# Editing a minibinder against a Fis family transcriptional regulator

The starting design is a 91-residue minibinder that lays its first and third helices against a largely helical stretch of the target, a Fis family transcriptional regulator. All structures and effects on binding are computed, and none has been tested experimentally.

Target: MRWDALFADLESQFEALQESDLYGEVADRIRAEVGKITVLDRLRGAVNTVVRVELMDAEPVRGLLSRVGKDCLLLETERYEEWLIPVDALVAVHRLGPWAEPAVGAVEGKLGLTHLLRGIARDRSPVTLFCSAGGPVTGTIDRVGADFLELAEHPLDAPRRRSEVYNVRLVPTQALRALRRR

Starting binder: HHKTEEEEEEEEEMDEFLEEIMEEFMELLERYKRKDATRGENEETLKKVKELKKNFEKVKERFKEQGHLILNFFYIMIEVLIEKLEERLAQ

Here is the predicted structure of the unmutated complex.
């Protein structure tokens, strides 16, 4: 479906109503429908487009919006970095188109932050975490609980080994602003 | 994501069907806007808008898993036109 063309047709149809007595009722009902739209719905409507996000306590990130979960999103940057970002860490999102998509029928729309974190932990991928305070920390996720993760801190270019781990950090998920890997 | 050739063909057919529905809505809206429409003309217009609604419901059913909210906006426009015609004819 060419959704850009359909949106333009819809806008033309709506503008044609302005000279009729339908306009007020249509506008009211559309306003009510828009009032049900969430940030996640708007993000789902922008999957496979490039967006820029402003984050709490971190620099903005620009990349391809590849997935939207129940409470988080994934961006892929031009440097082939994957960013996992909780929706609660968002300050603003730029370059969104006019679309919104509900989570109806989508398994990905039901997968939460902790589910994705568990996948990263199983992958044993080194990560960089951006948290609510302090500078970024690097390491490998050892475990993911209901509302926290534990990071074995080590340099990104070193394997996770006992001799390379200089700290183990428990990070509550509410303190996580972003996770970057690769 | 690459779309398959079958998916592209189905989208083209549905685009054409939806464009026809939208064009017909504009024609029916212009009929509604005429100040000199008779009761019979309004009854015919209402019948056609109800037929249009049913055709559009096929589009919505076809794309229900995609859940595209823009289709809901157009559906609202159709429903309000029906309601306004019904109000006009009830007087």
């Amino acid at each position: 479906m060419r959704w850009d063309a359909l949106f333009a047709d819809l806008e033309s149809q709506f503008e044609a109503l302005q000279e009729s007595d339908l306009y007020g009722e249509v506008a009211d009902r559309i306003r009510a429908e828009v009032g049900k739209i969430t940030v996640l719905d708007r993000l789902r409507g922008a999957v496979n487009t490039v967006v820029r996000v402003e984050l709490m306590d971190a620099e903005p990130v620009r990349g391809l919006l590849s997935r939207v979960g129940k409470d988080c999103l994934l961006l892929e940057t031009e440097r082939y970095e994957e960013w996992l970002i909780p929706v609660d860490a968002l300050v603003a999102v730029h370059r969104l188109g006019p679309w919104a998509e509900p989570a109806v029928g989508a398994v990905e729309g039901k997968l939460g932050l902790t589910h994705l974190l568990r996948g990263i932990a199983r992958d044993r991928s080194p990560v960089t975490l951006f948290c609510s305070a302090g500078g970024p920390v690097t390491g490998t996720i050892d475990r993911v609980g209901a509302d926290f993760l534990e990071l074995a801190e080590h340099p990104l270019d070193a394997p996770r080994r006992r001799s390379e781990v200089y700290n183990v950090r428990l990070v509550p998920t509410q303190a996580l602003r972003a996770l970057r890997r690769r | 994501h690459h779309k398959t050739e079958e998916e592209e063909e189905e989208e083209e057919e549905m685009d054409e069907f939806l464009e026809e529905i939208m064009e017909e809505f504009m024609e029916l809206l212009e009929r509604y806007k005429r100040k000199d429409a008779t009761r019979g003309e309004n009854e015919e217009t209402l019948k056609k808008v109800k037929e249009l609604k049913k055709n559009f419901e096929k589009v919505k059913e076809r794309f229900k898993e995609q859940g595209h909210l823009i289709l809901n906006f157009f559906y609202i426009m159709i429903e309000v036109l029906i309601e306004k015609l019904e109000e006009r004819l009830a007087q």

Residues belong to the binder unless marked as the target's. Helix 1 runs from E11, beside target M1, to Y32, which hydrogen-bonds to target D21. Helix 3 presents a nonpolar face of I70, F73, F74, I76, M77 and V80, with a salt bridge from E83 to target R29 at its far end. Each round edits the reference, the best design so far.

1. The sequence containing F74L is predicted to bind more loosely than the reference. In helix 3, F74 rests against target L10 and Q13, whereas leucine holds no consistent contact here. The smaller side chain probably fills this space less well, and F74 stays.

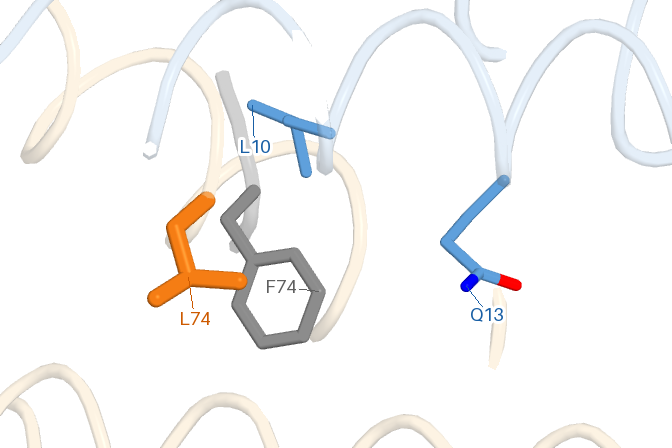
F74L is shown beside target L10 and Q13, with the old side chain gray, the new one orange and target residues blue. In every panel, a dashed line is a polar contact in that particular model; some don't hold up in repeat predictions, and the text doesn't count them.

2. Were the binder to take on L69I, the expected result would be weaker binding. Either side chain meets target I37 from the start of helix 3. Helix 1 gains contacts with target W3 but loses hydrogen bonds to target M1 and Q13. These mixed changes do not clearly explain the result, and the edit is dropped.

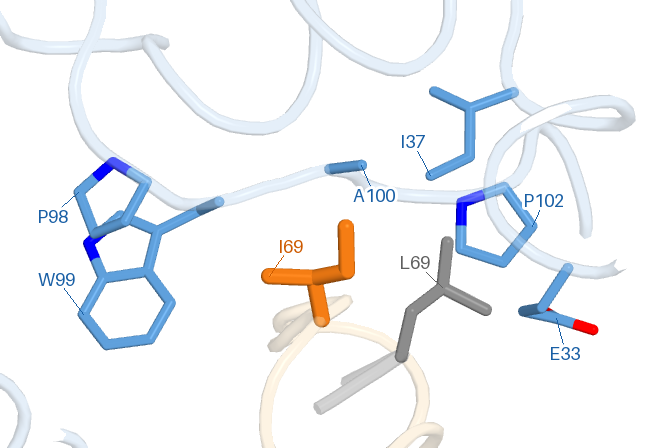
L69I is shown with target E33, I37, P98, W99, A100 and P102.

3. If Y32W/G67W/I70M/V80Y is introduced, binding is predicted to weaken sharply. In the reference, Y32 hydrogen-bonds to target D21, loop residue G67 grazes target E101 and P102, I70 sits among target W3, F7, L10 and W99, and V80 lies against target L22, E25, V26 and R29. The variant cannot be placed reliably. Bulk at 67 or 80 may crowd the interface, but no single edit can be blamed.

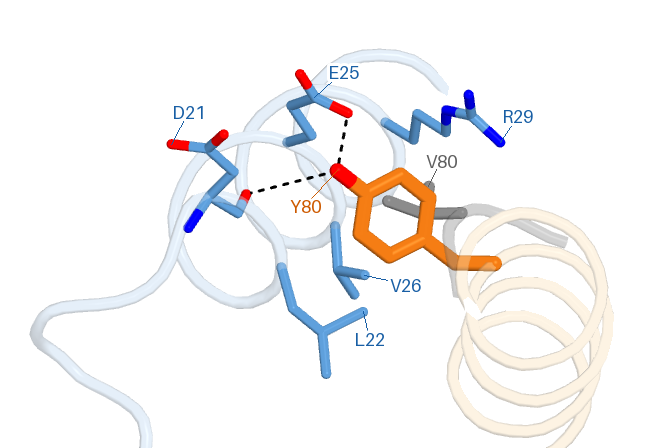
V80Y is shown with target D21, L22, E25, V26 and R29.

4. In silico, K3L/F73Y/M77Q/V80L should lower affinity greatly. K3 only brushes target M1, but F73, M77 and V80 together cover a surface that includes target L10, L17, V26 and I30. No dependable binding mode emerges. Polar groups at 73 and 77 may be costly to bury there, although their effects are not isolated.

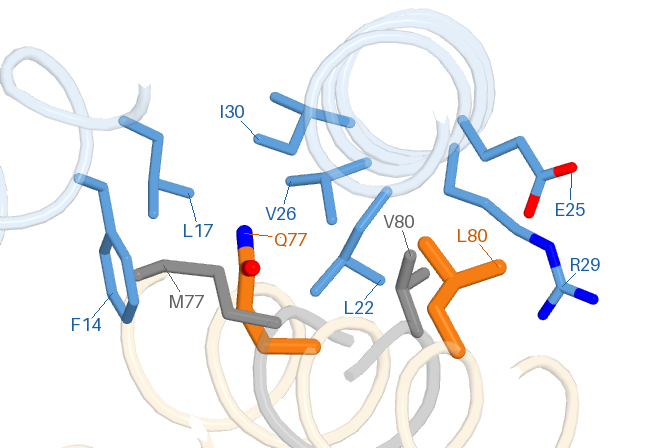
M77Q/V80L is shown with target F14, L17, L22, V26, R29 and I30.

5. Carrying E11L, the modeled complex appears far less stable than the reference. E11, in helix 1, touches target M1 and hydrogen-bonds to its backbone. A leucine side chain cannot form that bond, which may contribute, but the variant's placement is too uncertain to confirm it. The starting design remains the reference.

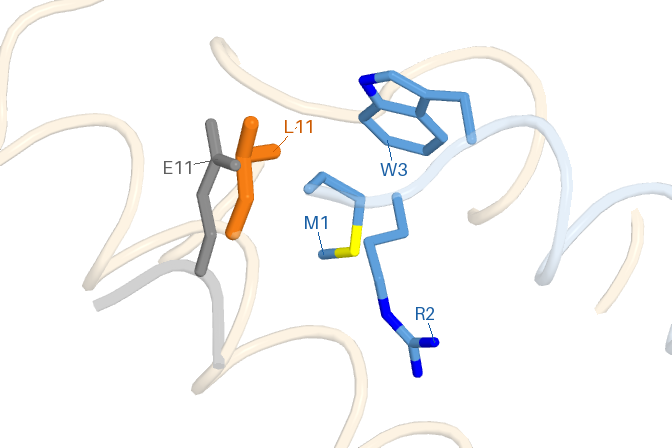
E11L is laid onto the earlier design's pose beside target M1, R2 and W3.

6. The sequence containing D15F/M26Q/L69I/I70Y is predicted to bind more tightly. In helix 1, F15 trades a hydrogen bond to the target R2 backbone for packing against target R2, W3 and L6, while Q26 largely withdraws from target Q13 and A16. I69 still meets target I37. Y70 keeps contact with target F7 and L10, leaves target W3 and W99, reaches target P98 and hydrogen-bonds to target E11. The new aromatic rings plausibly suit these nonpolar surfaces, but the gain belongs to the set, which includes the individually unfavorable L69I. This design becomes the reference.

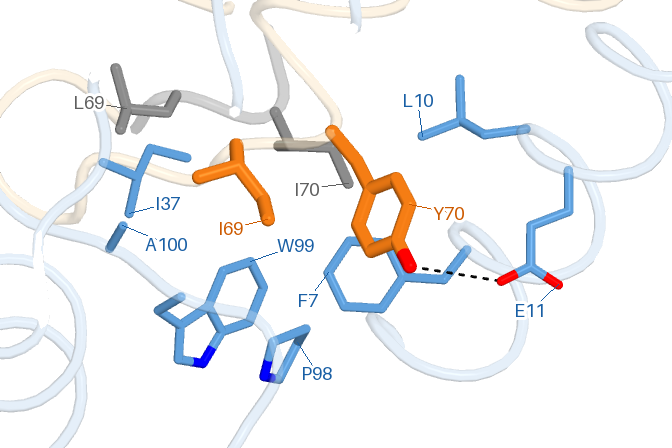
L69I/I70Y is shown with target F7, L10, E11, I37, P98, W99 and A100.

7. Were the binder to take on E12R/F63Y/Q66N/I76R, the computed result would be a large loss of binding. In the reference, E12 forms a salt bridge with target R2, F63 touches target W3, Q66 is peripheral, and I76 nestles against target V26, R29 and I30. The variant finds no clear placement. Both new arginines would face target arginines, so repulsion is a possible cause. The set is dropped.

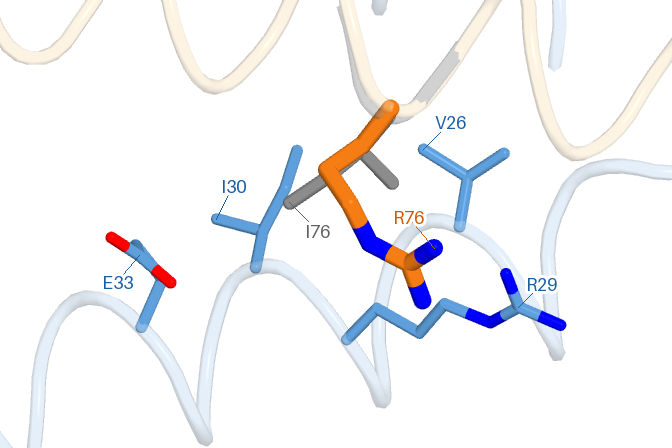
I76R is laid onto the earlier design's pose beside target V26, R29, I30 and E33.

8. If H68N is introduced, predicted binding stays about the same. Asparagine preserves this loop position's contacts with target W3 and W99, suggesting that they do not require a ring. The hydrogen bond from Y70 to target E11 disappears at no evident cost. H68 stays.

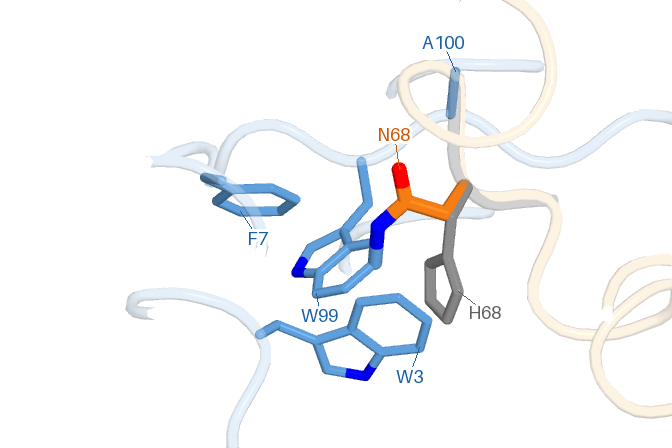
H68N is shown with target W3, F7, W99 and A100.

9. In silico, F15I should leave affinity essentially unaltered. Isoleucine reaches target R2, W3 and L6 as phenylalanine does, so nonpolar bulk may matter more than aromaticity here. The reference keeps F15.

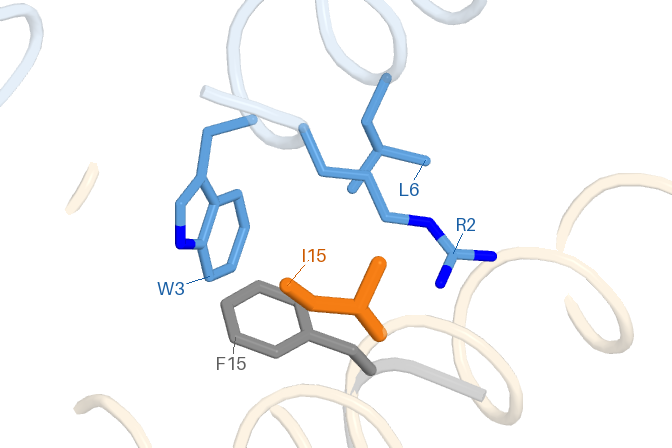
F15I is shown with target R2, W3 and L6.

10. Carrying E65L, the modeled complex appears far more stable than the reference. Glutamate, in the loop before helix 3, only skims target E101, whereas leucine settles against target W99. I69 gains contact with target R42 and a main-chain hydrogen bond with target P98, and M14 reaches target W3. Some packing is lost, including F15 on target L6 and Y70 on target L10. Removing a negative charge near a target glutamate while covering a tryptophan probably helps the two chains' loops come together. This design becomes the reference.

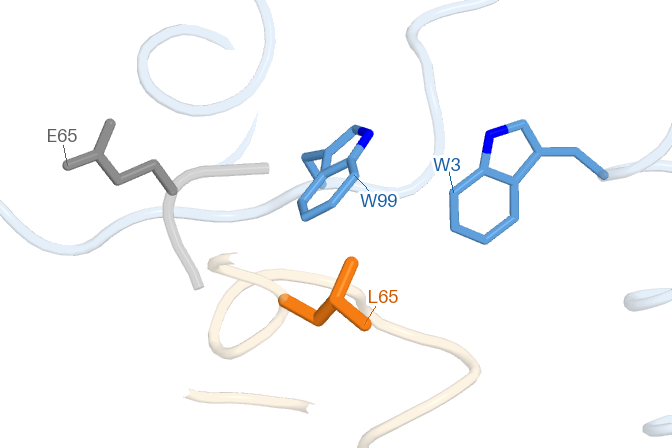
E65L is shown beside target W3 and W99, with the old binder laid onto the new pose.

11. The sequence containing Y32N/H68A/F73E/V80K is predicted to bind much more loosely. N32 loses the hydrogen bond to target D21, and A68 gives up target W3, F7 and P98. E73 no longer meets target V34, nor K80 target L22. Reduced packing and charges beside nonpolar residues probably outweigh the salt bridges gained elsewhere, such as K84 with target D21. The set is dropped.

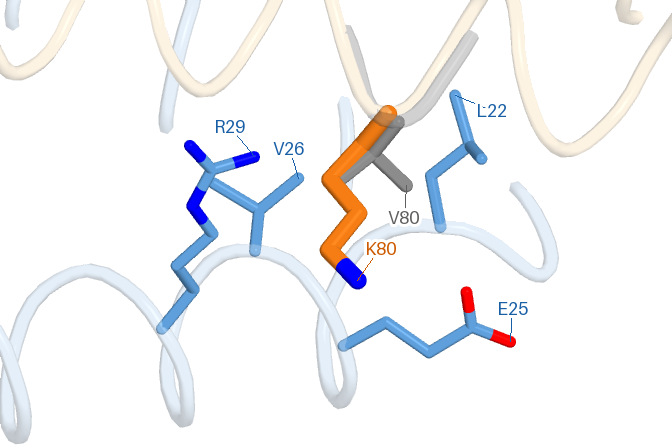
V80K is shown with target L22, E25, V26 and R29.

12. Were the binder to take on F25M, little change in binding would be expected. Either side chain only grazes target Q13 from helix 1, consistent with a peripheral position. F25 stays.

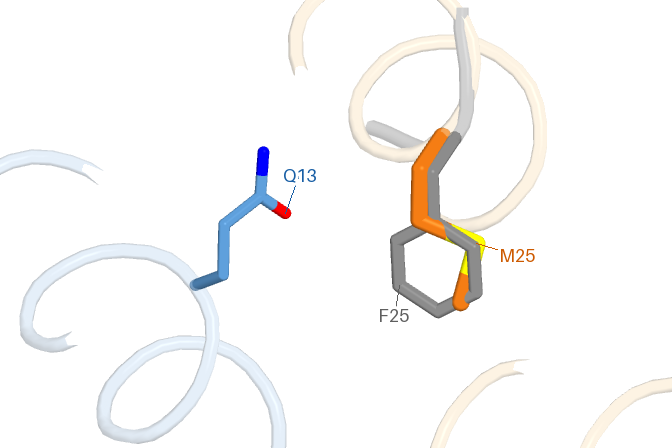
F25M is shown with target Q13.

13. If F25Y is introduced, computed binding stays about level. Tyrosine brushes target L17 and L22 as well as target Q13, apparently too lightly to matter. The reference is unchanged.

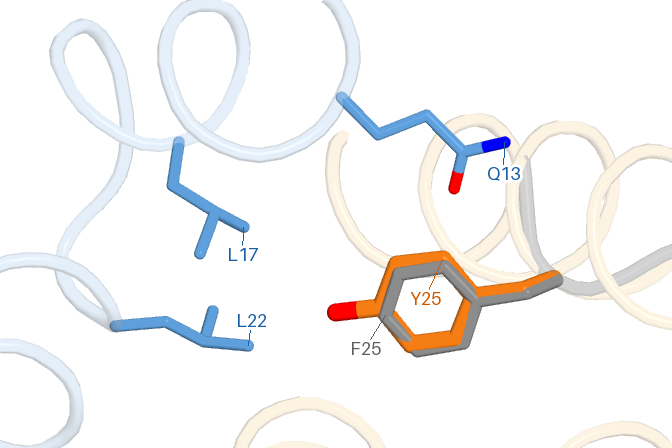
F25Y is shown with target Q13, L17 and L22.

14. In silico, F15Y/M22L/K64G/I69L should not appreciably alter affinity. Y15 adds a hydrogen bond to target W3, and L22 extends its packing to target D9 and Q13. Loop position 64 remains marginal, while L69 loses target I37 and A100 but keeps the main-chain bond to target P98. Gains and losses may cancel, or each may be small. The set is not kept.

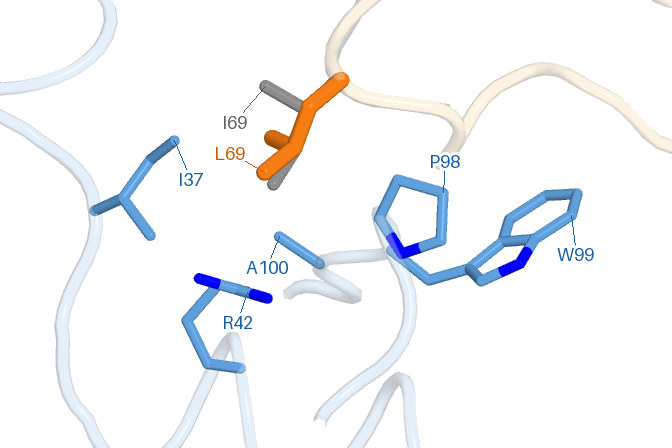
I69L is shown with target I37, R42, P98, W99 and A100.

15. Carrying E12D/F74L/I76V/L81H, the modeled complex appears less stable than the reference. D12 retains the salt bridge to target R2, L74 still meets target L10, V76 target V26, R29 and I30, and H81 target L22. M77 loses target Q13, but the contacts otherwise explain little. Smaller or more polar side chains may pack helix 3 less fully, in line with round 1. The set is dropped.

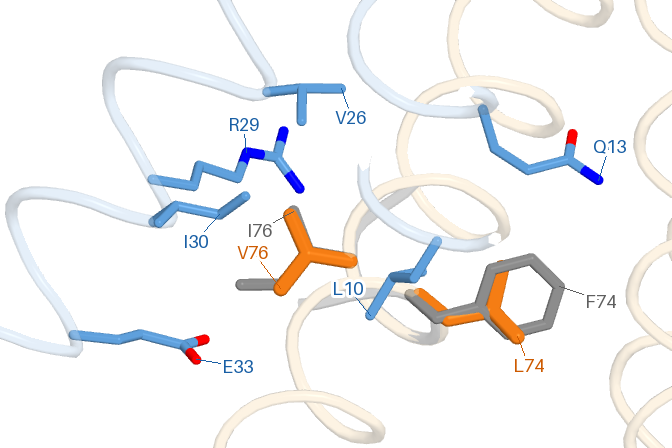
F74L/I76V is shown with target L10, Q13, V26, R29, I30 and E33.

The best design is that of round 10, carrying D15F/M26Q/E65L/L69I/I70Y. Its interface is modeled with confidence, and its predicted binding is far better than that of the start.

Final binder: HHKTEEEEEEEEEMFEFLEEIMEEFQELLERYKRKDATRGENEETLKKVKELKKNFEKVKERFKLQGHIYLNFFYIMIEVLIEKLEERLAQ

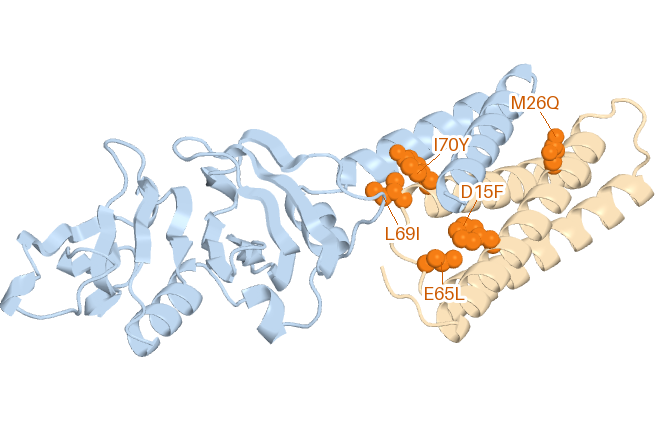
The final complex is shown with the target pale blue, the binder pale orange and the side chains of D15F/M26Q/E65L/L69I/I70Y as orange spheres.

For this target, the predictions favor a nonpolar helix 3 face, preceded by a loop that engages target P98 to A100. Leucine at 65, against target W99, has the clearest support and is accompanied by main-chain hydrogen bonds from G67 and I69. Aromatic Y70, F73 and F74 cover target F7, L10, I30 and V34, while I76, M77, V80 and L81 continue the packing around target L22 and V26. Among these, only position 74 is tested alone. Helix 1 contributes a bulky side chain at 15 against target W3, an acid at 12 facing target R2, and the hydrogen-bonding Y32 beside target D21. Positions 15, 25 and 68 tolerate the single replacements tried. The predictions disfavor shrinking F74 and, in the starting design, replacing E11 with leucine. Combined edits also argue against new charges or polar groups at 73, 76, 77 and 80, extra bulk at 80, and arginines opposite target R2 and R29.